Q: The target is an HTH domain-containing protein from Staphylococcus saprophyticus: MEKPERLLYIYTRLLNGKTISKEALSQKLQVNIRTIQRDISDINNFIYEDHEWHGLEGKVIYDTTIEKHRLKIARYKF

The starting antibody Fv, numbered sequentially along each chain, is: VH: QVQLQQSGDDLVKPGASVKLSCKASGYDFTSYSMDWIKQRPGQGLEWIGRIRPSSGKIYYNEIFKGKATLTVDISSSTAYIQLSSLSSEDSAVYFCARLNPGDFGLDYWGQGTSVTVSS VL: DIQMTQSPASLSASVGETVTITCRTSGDILNYLAWYQQKQGKSPQLLVYNAQNLADGVPSRFSGSGSVTQYTLKISSLQPEDFGNYYCQHHYKRPSTFGGGTKVEIK

The predicted pose of the binder on its target:
């Protein structure tokens, strides 16, 4: 799975309230964990920059209680 | 190897202006925002603002609007800060620092430039 | 503006001790938090980003934790080279602000 499709896959899951395991995604998508880490950073940069245009104020965080990444939303203009 | 090389220290008169430079090397200059930070002698760190070289977009700390002007020259991979109407409160070390996109840490810092405003 | 309250302002500890530094914020900063070490006369150096991620080359005795409005930097097994000033910083809303700093002195 190439990066554009991979980013959309990950971001869509997070927007739908799903969580991400880097290990599980690495196996499912057949990419190394470092690639998934970079994808999360790229998604976070997108969320952070110019949020007044895309309407989302939030961050993909690592939640230590569930040991997975999730999208934490402060504000989302519908 | 990432480096941020800042211009030499300045001794300036009250009311004057000074322009400090921060030359970046070892990375794609347009891929990272640059922050400027002030530190007065024996004091903590104070964020001045951020410039994104790819777009020229600038964010100022409100207390530095009118005092500081941030610019970049992409062709030379250099960021600048101009300080105007200098007073003794502007005597400080000024740092440039690179913001790591997506990870949000200032991962590389220049060595700092000391500005001294004579009384 | 997000206010950053860093504590303690100073501490003294012996080599081998574990110390903690706390940064409290006036609102949720969504883990947009970094920690820096600054030795006298030097530039700050990044220790931790995203509240809990250790920067490259930083010894594993450093760790960051916390969420929402309370964040902690822990130094386990304090070494002589760890004395200096430590600062937290948020990147959530503009302006970005730093905590007031913590001076760590070796007894």

A: The structures and binding effects discussed here are all computed predictions, not measurements.

Q: Is this binder improved by light-chain Y32L, in CDR-L1?

A: It appears not; predicted binding worsens greatly. The tyrosine lies against target Y48 and K59 and hydrogen-bonds to the backbone of target G58. With leucine, no reliable pose emerges, perhaps because both ring and hydroxyl are gone.

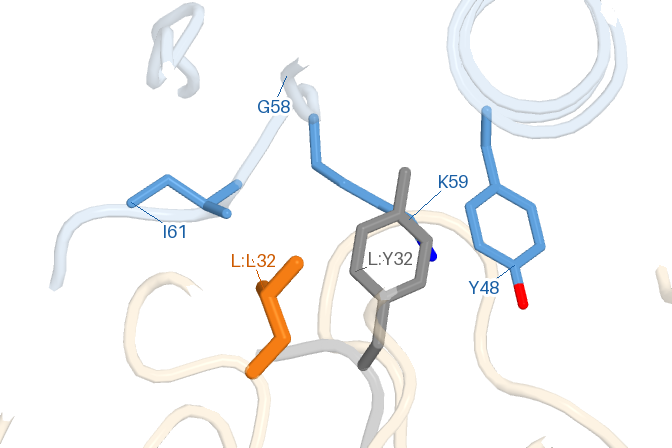
Light-chain Y32L, with the old side chain gray, the new one orange, and target Y48, G58, K59 and I61 blue. Here and below, any dashes link polar atoms that lie close in one sampled model; the discussion ignores those that don't recur across predictions.

Q: Does heavy-chain L99F, in CDR-H3, lose or gain affinity relative to the incumbent, still the starting design?

A: It loses much of its predicted affinity. The leucine has no steady contact with the target, yet the candidate cannot be placed with confidence. The contacts don't explain why.

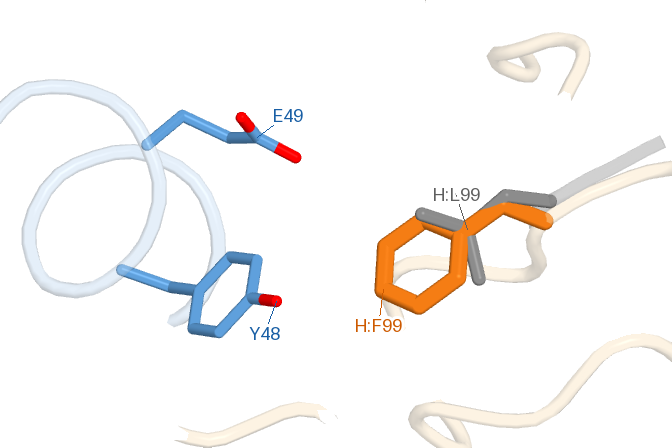
Heavy-chain L99F, with target Y48 and E49.

Q: Tell me what light-chain Y32I does to affinity.

A: It lowers predicted affinity sharply, leaving the binding position uncertain. Branched, nonpolar isoleucine probably cannot replace a flat ring against target Y48, and its side chain offers target G58 no hydrogen bond.

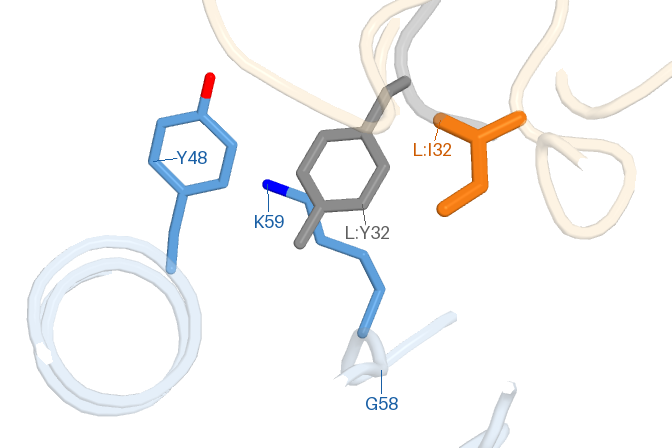
Light-chain Y32I, with target Y48, G58 and K59.

Q: Does heavy-chain D103T, in CDR-H3, favour binding or disfavour it?

A: It strongly disfavours modelled binding. The aspartate hydrogen-bonds to S41 on a target helix, while the threonine candidate has no dependable pose. Threonine can hydrogen-bond too, so the carboxylate's reach or charge may matter.

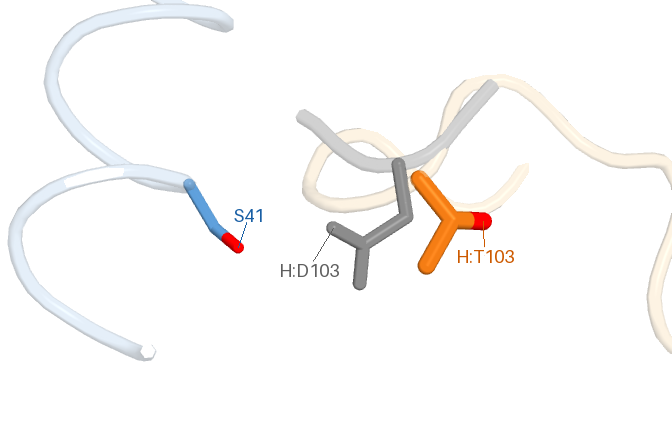
Heavy-chain D103T laid onto the earlier design's pose, with target S41.

Q: Is the binder improved by light-chain Y32F?

A: It appears not; computed binding is far worse, and no convincing complex forms. Phenylalanine keeps the ring and lacks only the hydroxyl, which suggests that the hydrogen bond to target G58 is important.

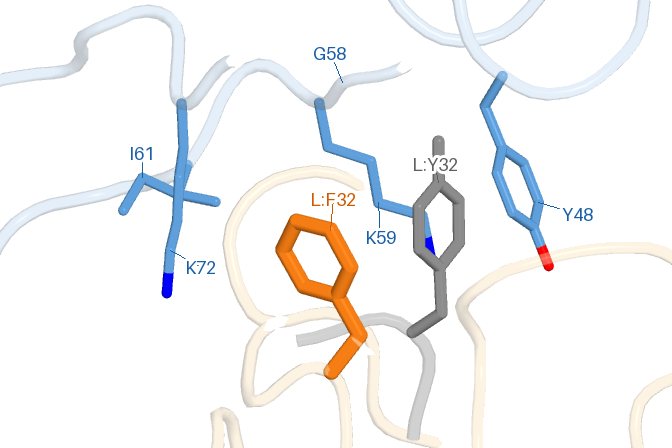
Light-chain Y32F, with target Y48, G58, K59, I61 and K72.

Q: Does heavy-chain S54K, in CDR-H2, lose or gain affinity?

A: It gains predicted affinity and becomes the incumbent. Neither serine nor lysine touches the target steadily, so direct contacts don't account for this. The loop already engages target E49 and E52, and extra positive charge might attract that acidic patch from a distance.

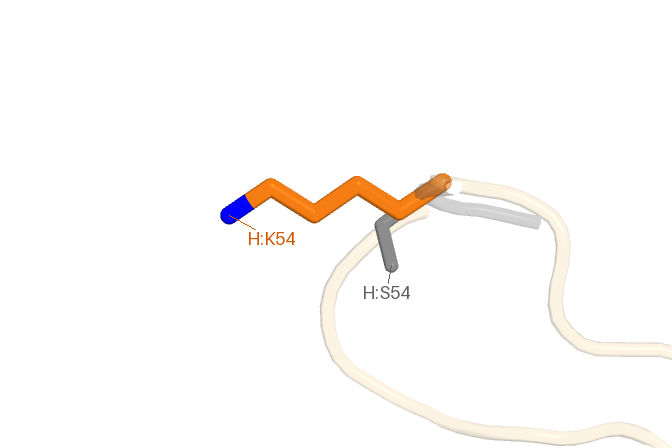
Heavy-chain S54K, with no target residue close enough to draw.

Q: What does heavy-chain N100K, in CDR-H3, do to affinity?

A: It leaves expected affinity about unchanged, and the incumbent stays. Neither residue makes a lasting target contact. Elsewhere, packing is lost between heavy-chain F104 and target K59, and between light-chain Q52 and target Y62, with no evident net cost.

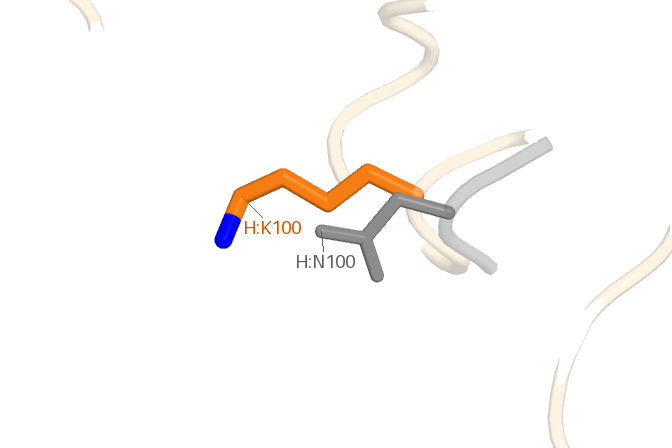
Heavy-chain N100K, with no target residue near enough to show.

Q: Does heavy-chain S33D/P101I, in CDR-H1 and CDR-H3, favour binding or disfavour it?

A: It is predicted to disfavour it. Heavy-chain position 33 has no steady target contact either way, while isoleucine rests against target N45, which proline only grazes. However, heavy-chain R50 loses its hydrogen bond to target Y48, and heavy-chain F104 leaves target K59. Those losses may outweigh the new packing, though neither substitution can be singled out.

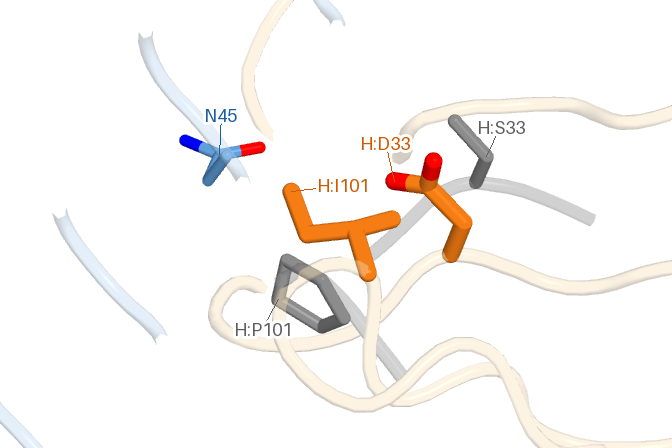
Heavy-chain S33D/P101I, with target N45.

Q: Is the binder improved by heavy-chain F104Y/light-chain Y92W, in CDR-H3 and CDR-L3?

A: It appears not; predicted binding worsens. Heavy-chain F104 nestles against target N44, Y48 and K59; tyrosine keeps only the Y48 packing and hydrogen-bonds to target N45 and E49. Light-chain Y92 touches and hydrogen-bonds to target E57; tryptophan keeps the contact without that bond, reaches target A74 and bonds through its backbone to target Y48. New hydrogen bonds may not repay lost contacts, since polar groups must shed water to form them.

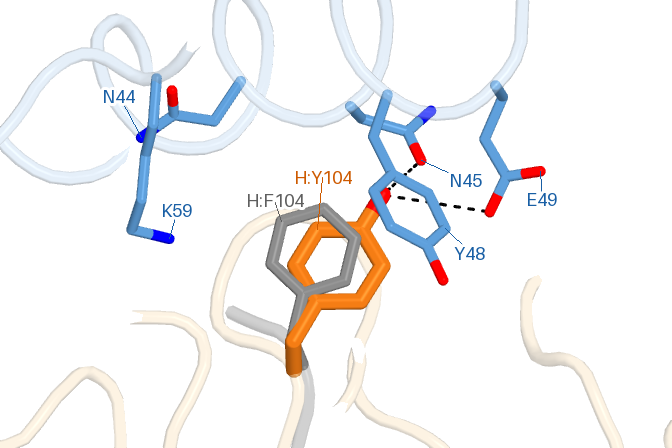
Heavy-chain F104Y, with target N44, N45, Y48, E49 and K59.

Q: Does light-chain N31D/K93R, in CDR-L1 and CDR-L3, lose or gain affinity?

A: It gains computed affinity, and both substitutions join heavy-chain S54K in the incumbent. Aspartate retains asparagine's backbone hydrogen bond to target K59 and its contact with target I61. Arginine forms a salt bridge with target E57, which lysine only brushes. That bridge may help, as may negative charge near target K59, but their contributions cannot be separated.

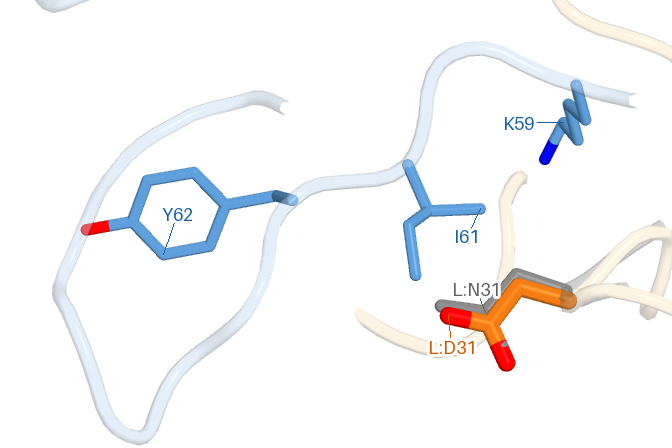
Light-chain N31D, with target K59, I61 and Y62.

Q: Tell me what heavy-chain R52K/light-chain Q52H, in CDR-H2 and CDR-L2, does to affinity.

A: It leaves predicted affinity about the same, so neither is kept. Lysine preserves arginine's salt bridge with target E49, though not its packing there. Glutamine lies against target Y62 and bonds to its backbone, whereas histidine touches T64 in a target loop, an apparently tolerable exchange.

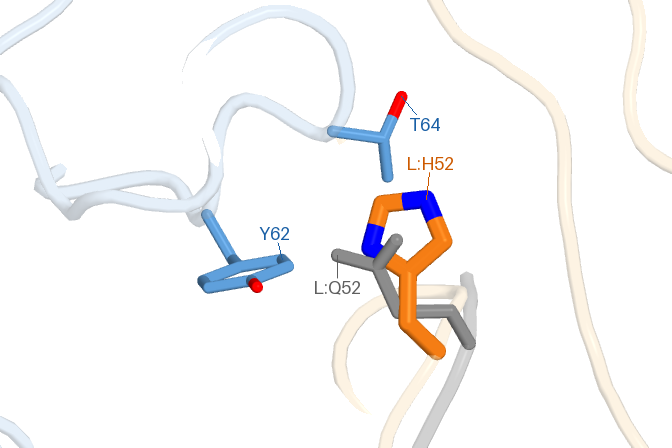
Light-chain Q52H, with target Y62 and T64.

Q: Does heavy-chain L99F/light-chain Q52H favour binding or disfavour it?

A: Neither, by prediction, and the incumbent stands. Phenylalanine gains a contact with target Y48 that leucine lacks, and histidine again trades target Y62 for T64. Heavy-chain L99F alone fares very badly in the starting design, so its effect seems to depend on the surrounding sequence.

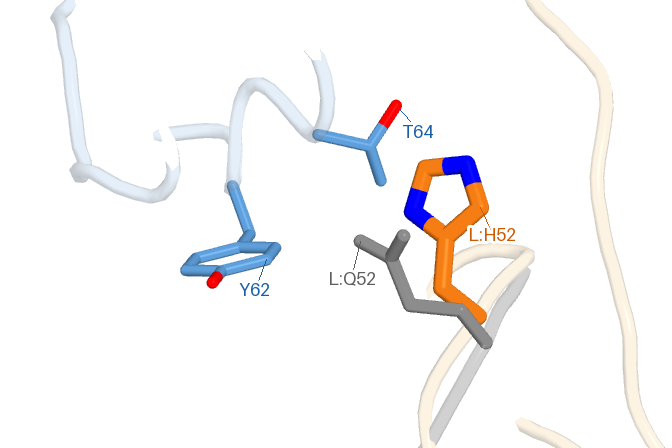
Light-chain Q52H, shown with target Y62 and T64.

Q: Is the binder improved by heavy-chain G102S/light-chain Q52Y, in CDR-H3 and CDR-L2?

A: It appears not; modelled binding worsens greatly, with no trustworthy pose. In the incumbent, the glycine skims target S41, N44 and N45, and the glutamine holds target Y62. Serine might crowd the helix or restrict the loop's shape, but the bulky tyrosine could also be responsible.

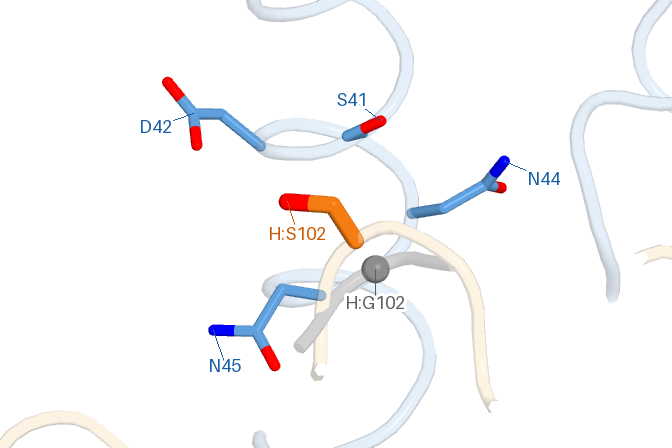
Heavy-chain G102S laid onto the earlier design's pose, with target S41, D42, N44 and N45.

Q: Does heavy-chain F104L/light-chain Y32Q lose or gain affinity?

A: It is predicted to lose a great deal. Both original rings press against target Y48 and K59, and the candidate has no reliable placement. Removing two aromatics from one patch plausibly undermines it, though their separate shares are unknown.

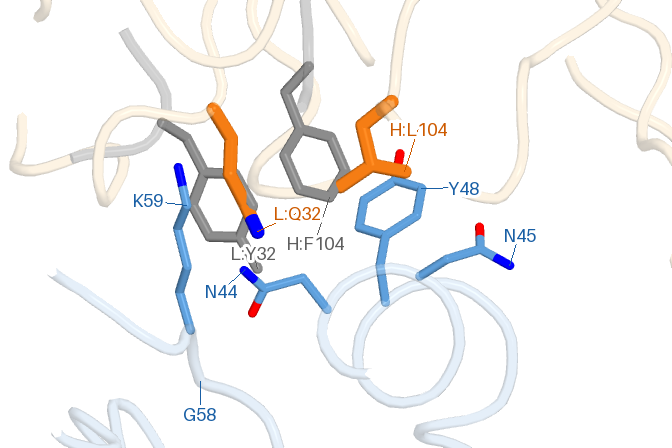
Heavy-chain F104L/light-chain Y32Q, with target N44, N45, Y48, G58 and K59.

Q: What does heavy-chain R50L/G102S, in CDR-H2 and CDR-H3, do to affinity?

A: It lowers expected affinity steeply, and the pose is uncertain. Leucine cannot supply arginine's hydrogen bond to target Y48, and serine adds bulk beside the target helix. Both candidates containing heavy-chain G102S fare very badly, which casts suspicion on it without isolating it.

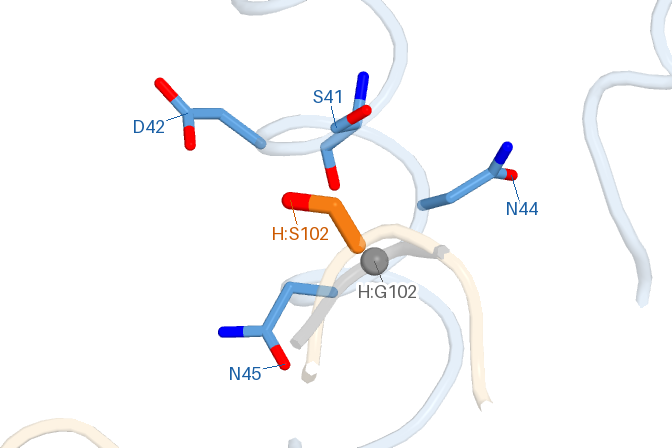
Heavy-chain G102S overlaid on the earlier design's pose, with target S41, D42, N44 and N45.

Q: Does heavy-chain R52K alone favour binding or disfavour it?

A: Neither, it seems from the prediction, so arginine stays. The salt bridge to target E49 survives while the packing goes, suggesting that positive charge is what counts here.

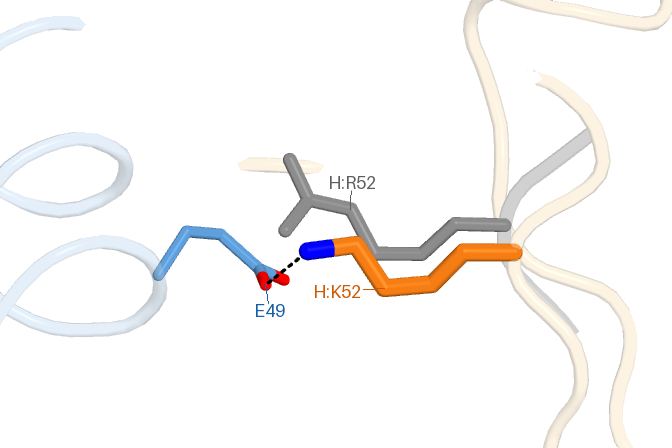
Heavy-chain R52K, with target E49.

Q: Is the binder improved by light-chain Y32L/R93Y?

A: It appears not; predicted binding is far worse. Leucine still touches target K59 but loses target Y48 and G58, and the new tyrosine makes no steady contact in place of arginine's bridge to target E57. The binder shifts, and light-chain D31 loses its backbone bond to target K59. Light-chain Y32L is already damaging alone, so the cost of R93Y is unclear.

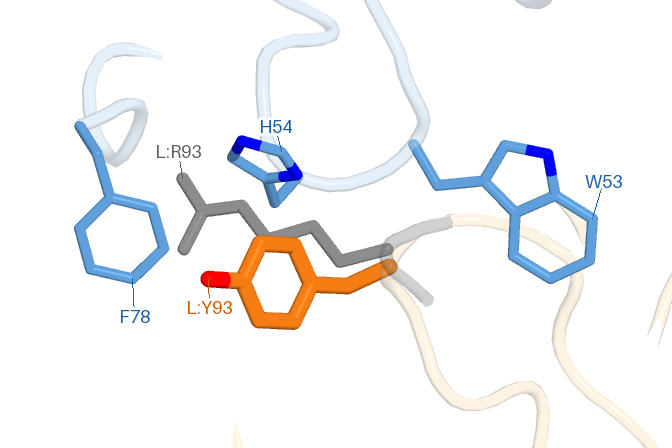
Light-chain R93Y, with the old binder laid onto the new pose and target W53, H54 and F78 drawn.

Q: Does heavy-chain F104W/light-chain Y92W lose or gain affinity?

A: It loses heavily in computed affinity. The heavy-chain tryptophan keeps target Y48 but exchanges N44 and K59 for E49. The light-chain tryptophan again touches target E57 and A74 and bonds through its backbone to target Y48, giving up the E57 hydrogen bond. Larger rings may fit poorly, but neither substitution is isolated.

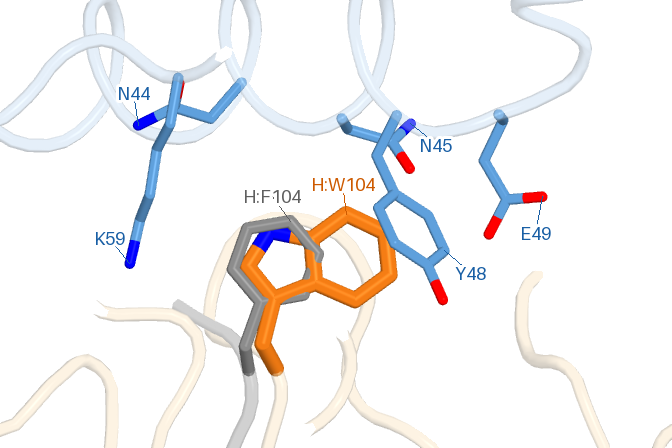
Heavy-chain F104W, with target N44, N45, Y48, E49 and K59.

Q: Which design comes out best overall?

A: The one carrying heavy-chain S54K and light-chain N31D/K93R. Its predicted binding is far better than the starting design's, with moderate confidence in the modelled interface.

Its sequence is: VH: QVQLQQSGDDLVKPGASVKLSCKASGYDFTSYSMDWIKQRPGQGLEWIGRIRPKSGKIYYNEIFKGKATLTVDISSSTAYIQLSSLSSEDSAVYFCARLNPGDFGLDYWGQGTSVTVSS VL: DIQMTQSPASLSASVGETVTITCRTSGDILDYLAWYQQKQGKSPQLLVYNAQNLADGVPSRFSGSGSVTQYTLKISSLQPEDFGNYYCQHHYRRPSTFGGGTKVEIK

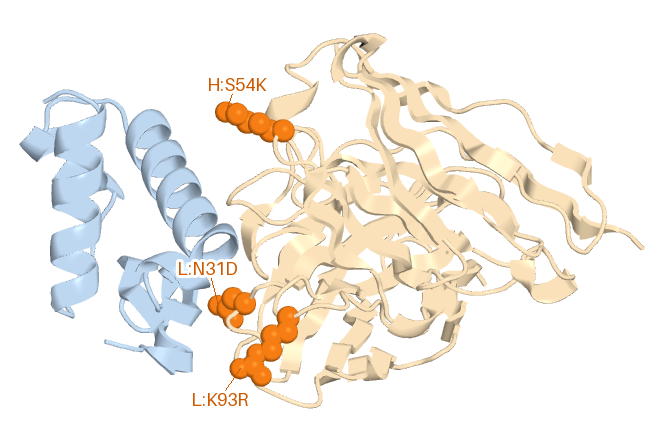
The whole final complex, with the target pale blue, the binder pale orange and side chains that differ from the start as orange spheres.

Q: What does this target want from a binder?

A: The predictions favour aromatic packing around target Y48 and K59. The clearest requirement is tyrosine at light-chain 32, apparently including its hydroxyl. They also favour aspartate at heavy-chain 103, facing target S41. Paired substitutions give less direct support for keeping heavy-chain R50, G102 and F104 and light-chain Y92.

Around that core, they favour complementary charge: arginine or lysine at heavy-chain 52 for target E49, lysine at heavy-chain 54, and light-chain D31 together with R93, near target K59 and E57 respectively. Salt bridges from heavy-chain K57 to target E52 and from light-chain D28 to target K72 persist, though no candidate tests them.

They disfavour swapping light-chain Y32 for phenylalanine or an aliphatic residue, and heavy-chain D103 for threonine. They also weigh against combinations that resize heavy-chain F104 or add a side chain at heavy-chain G102, and against gaining new contacts at the expense of those around target Y48 and K59.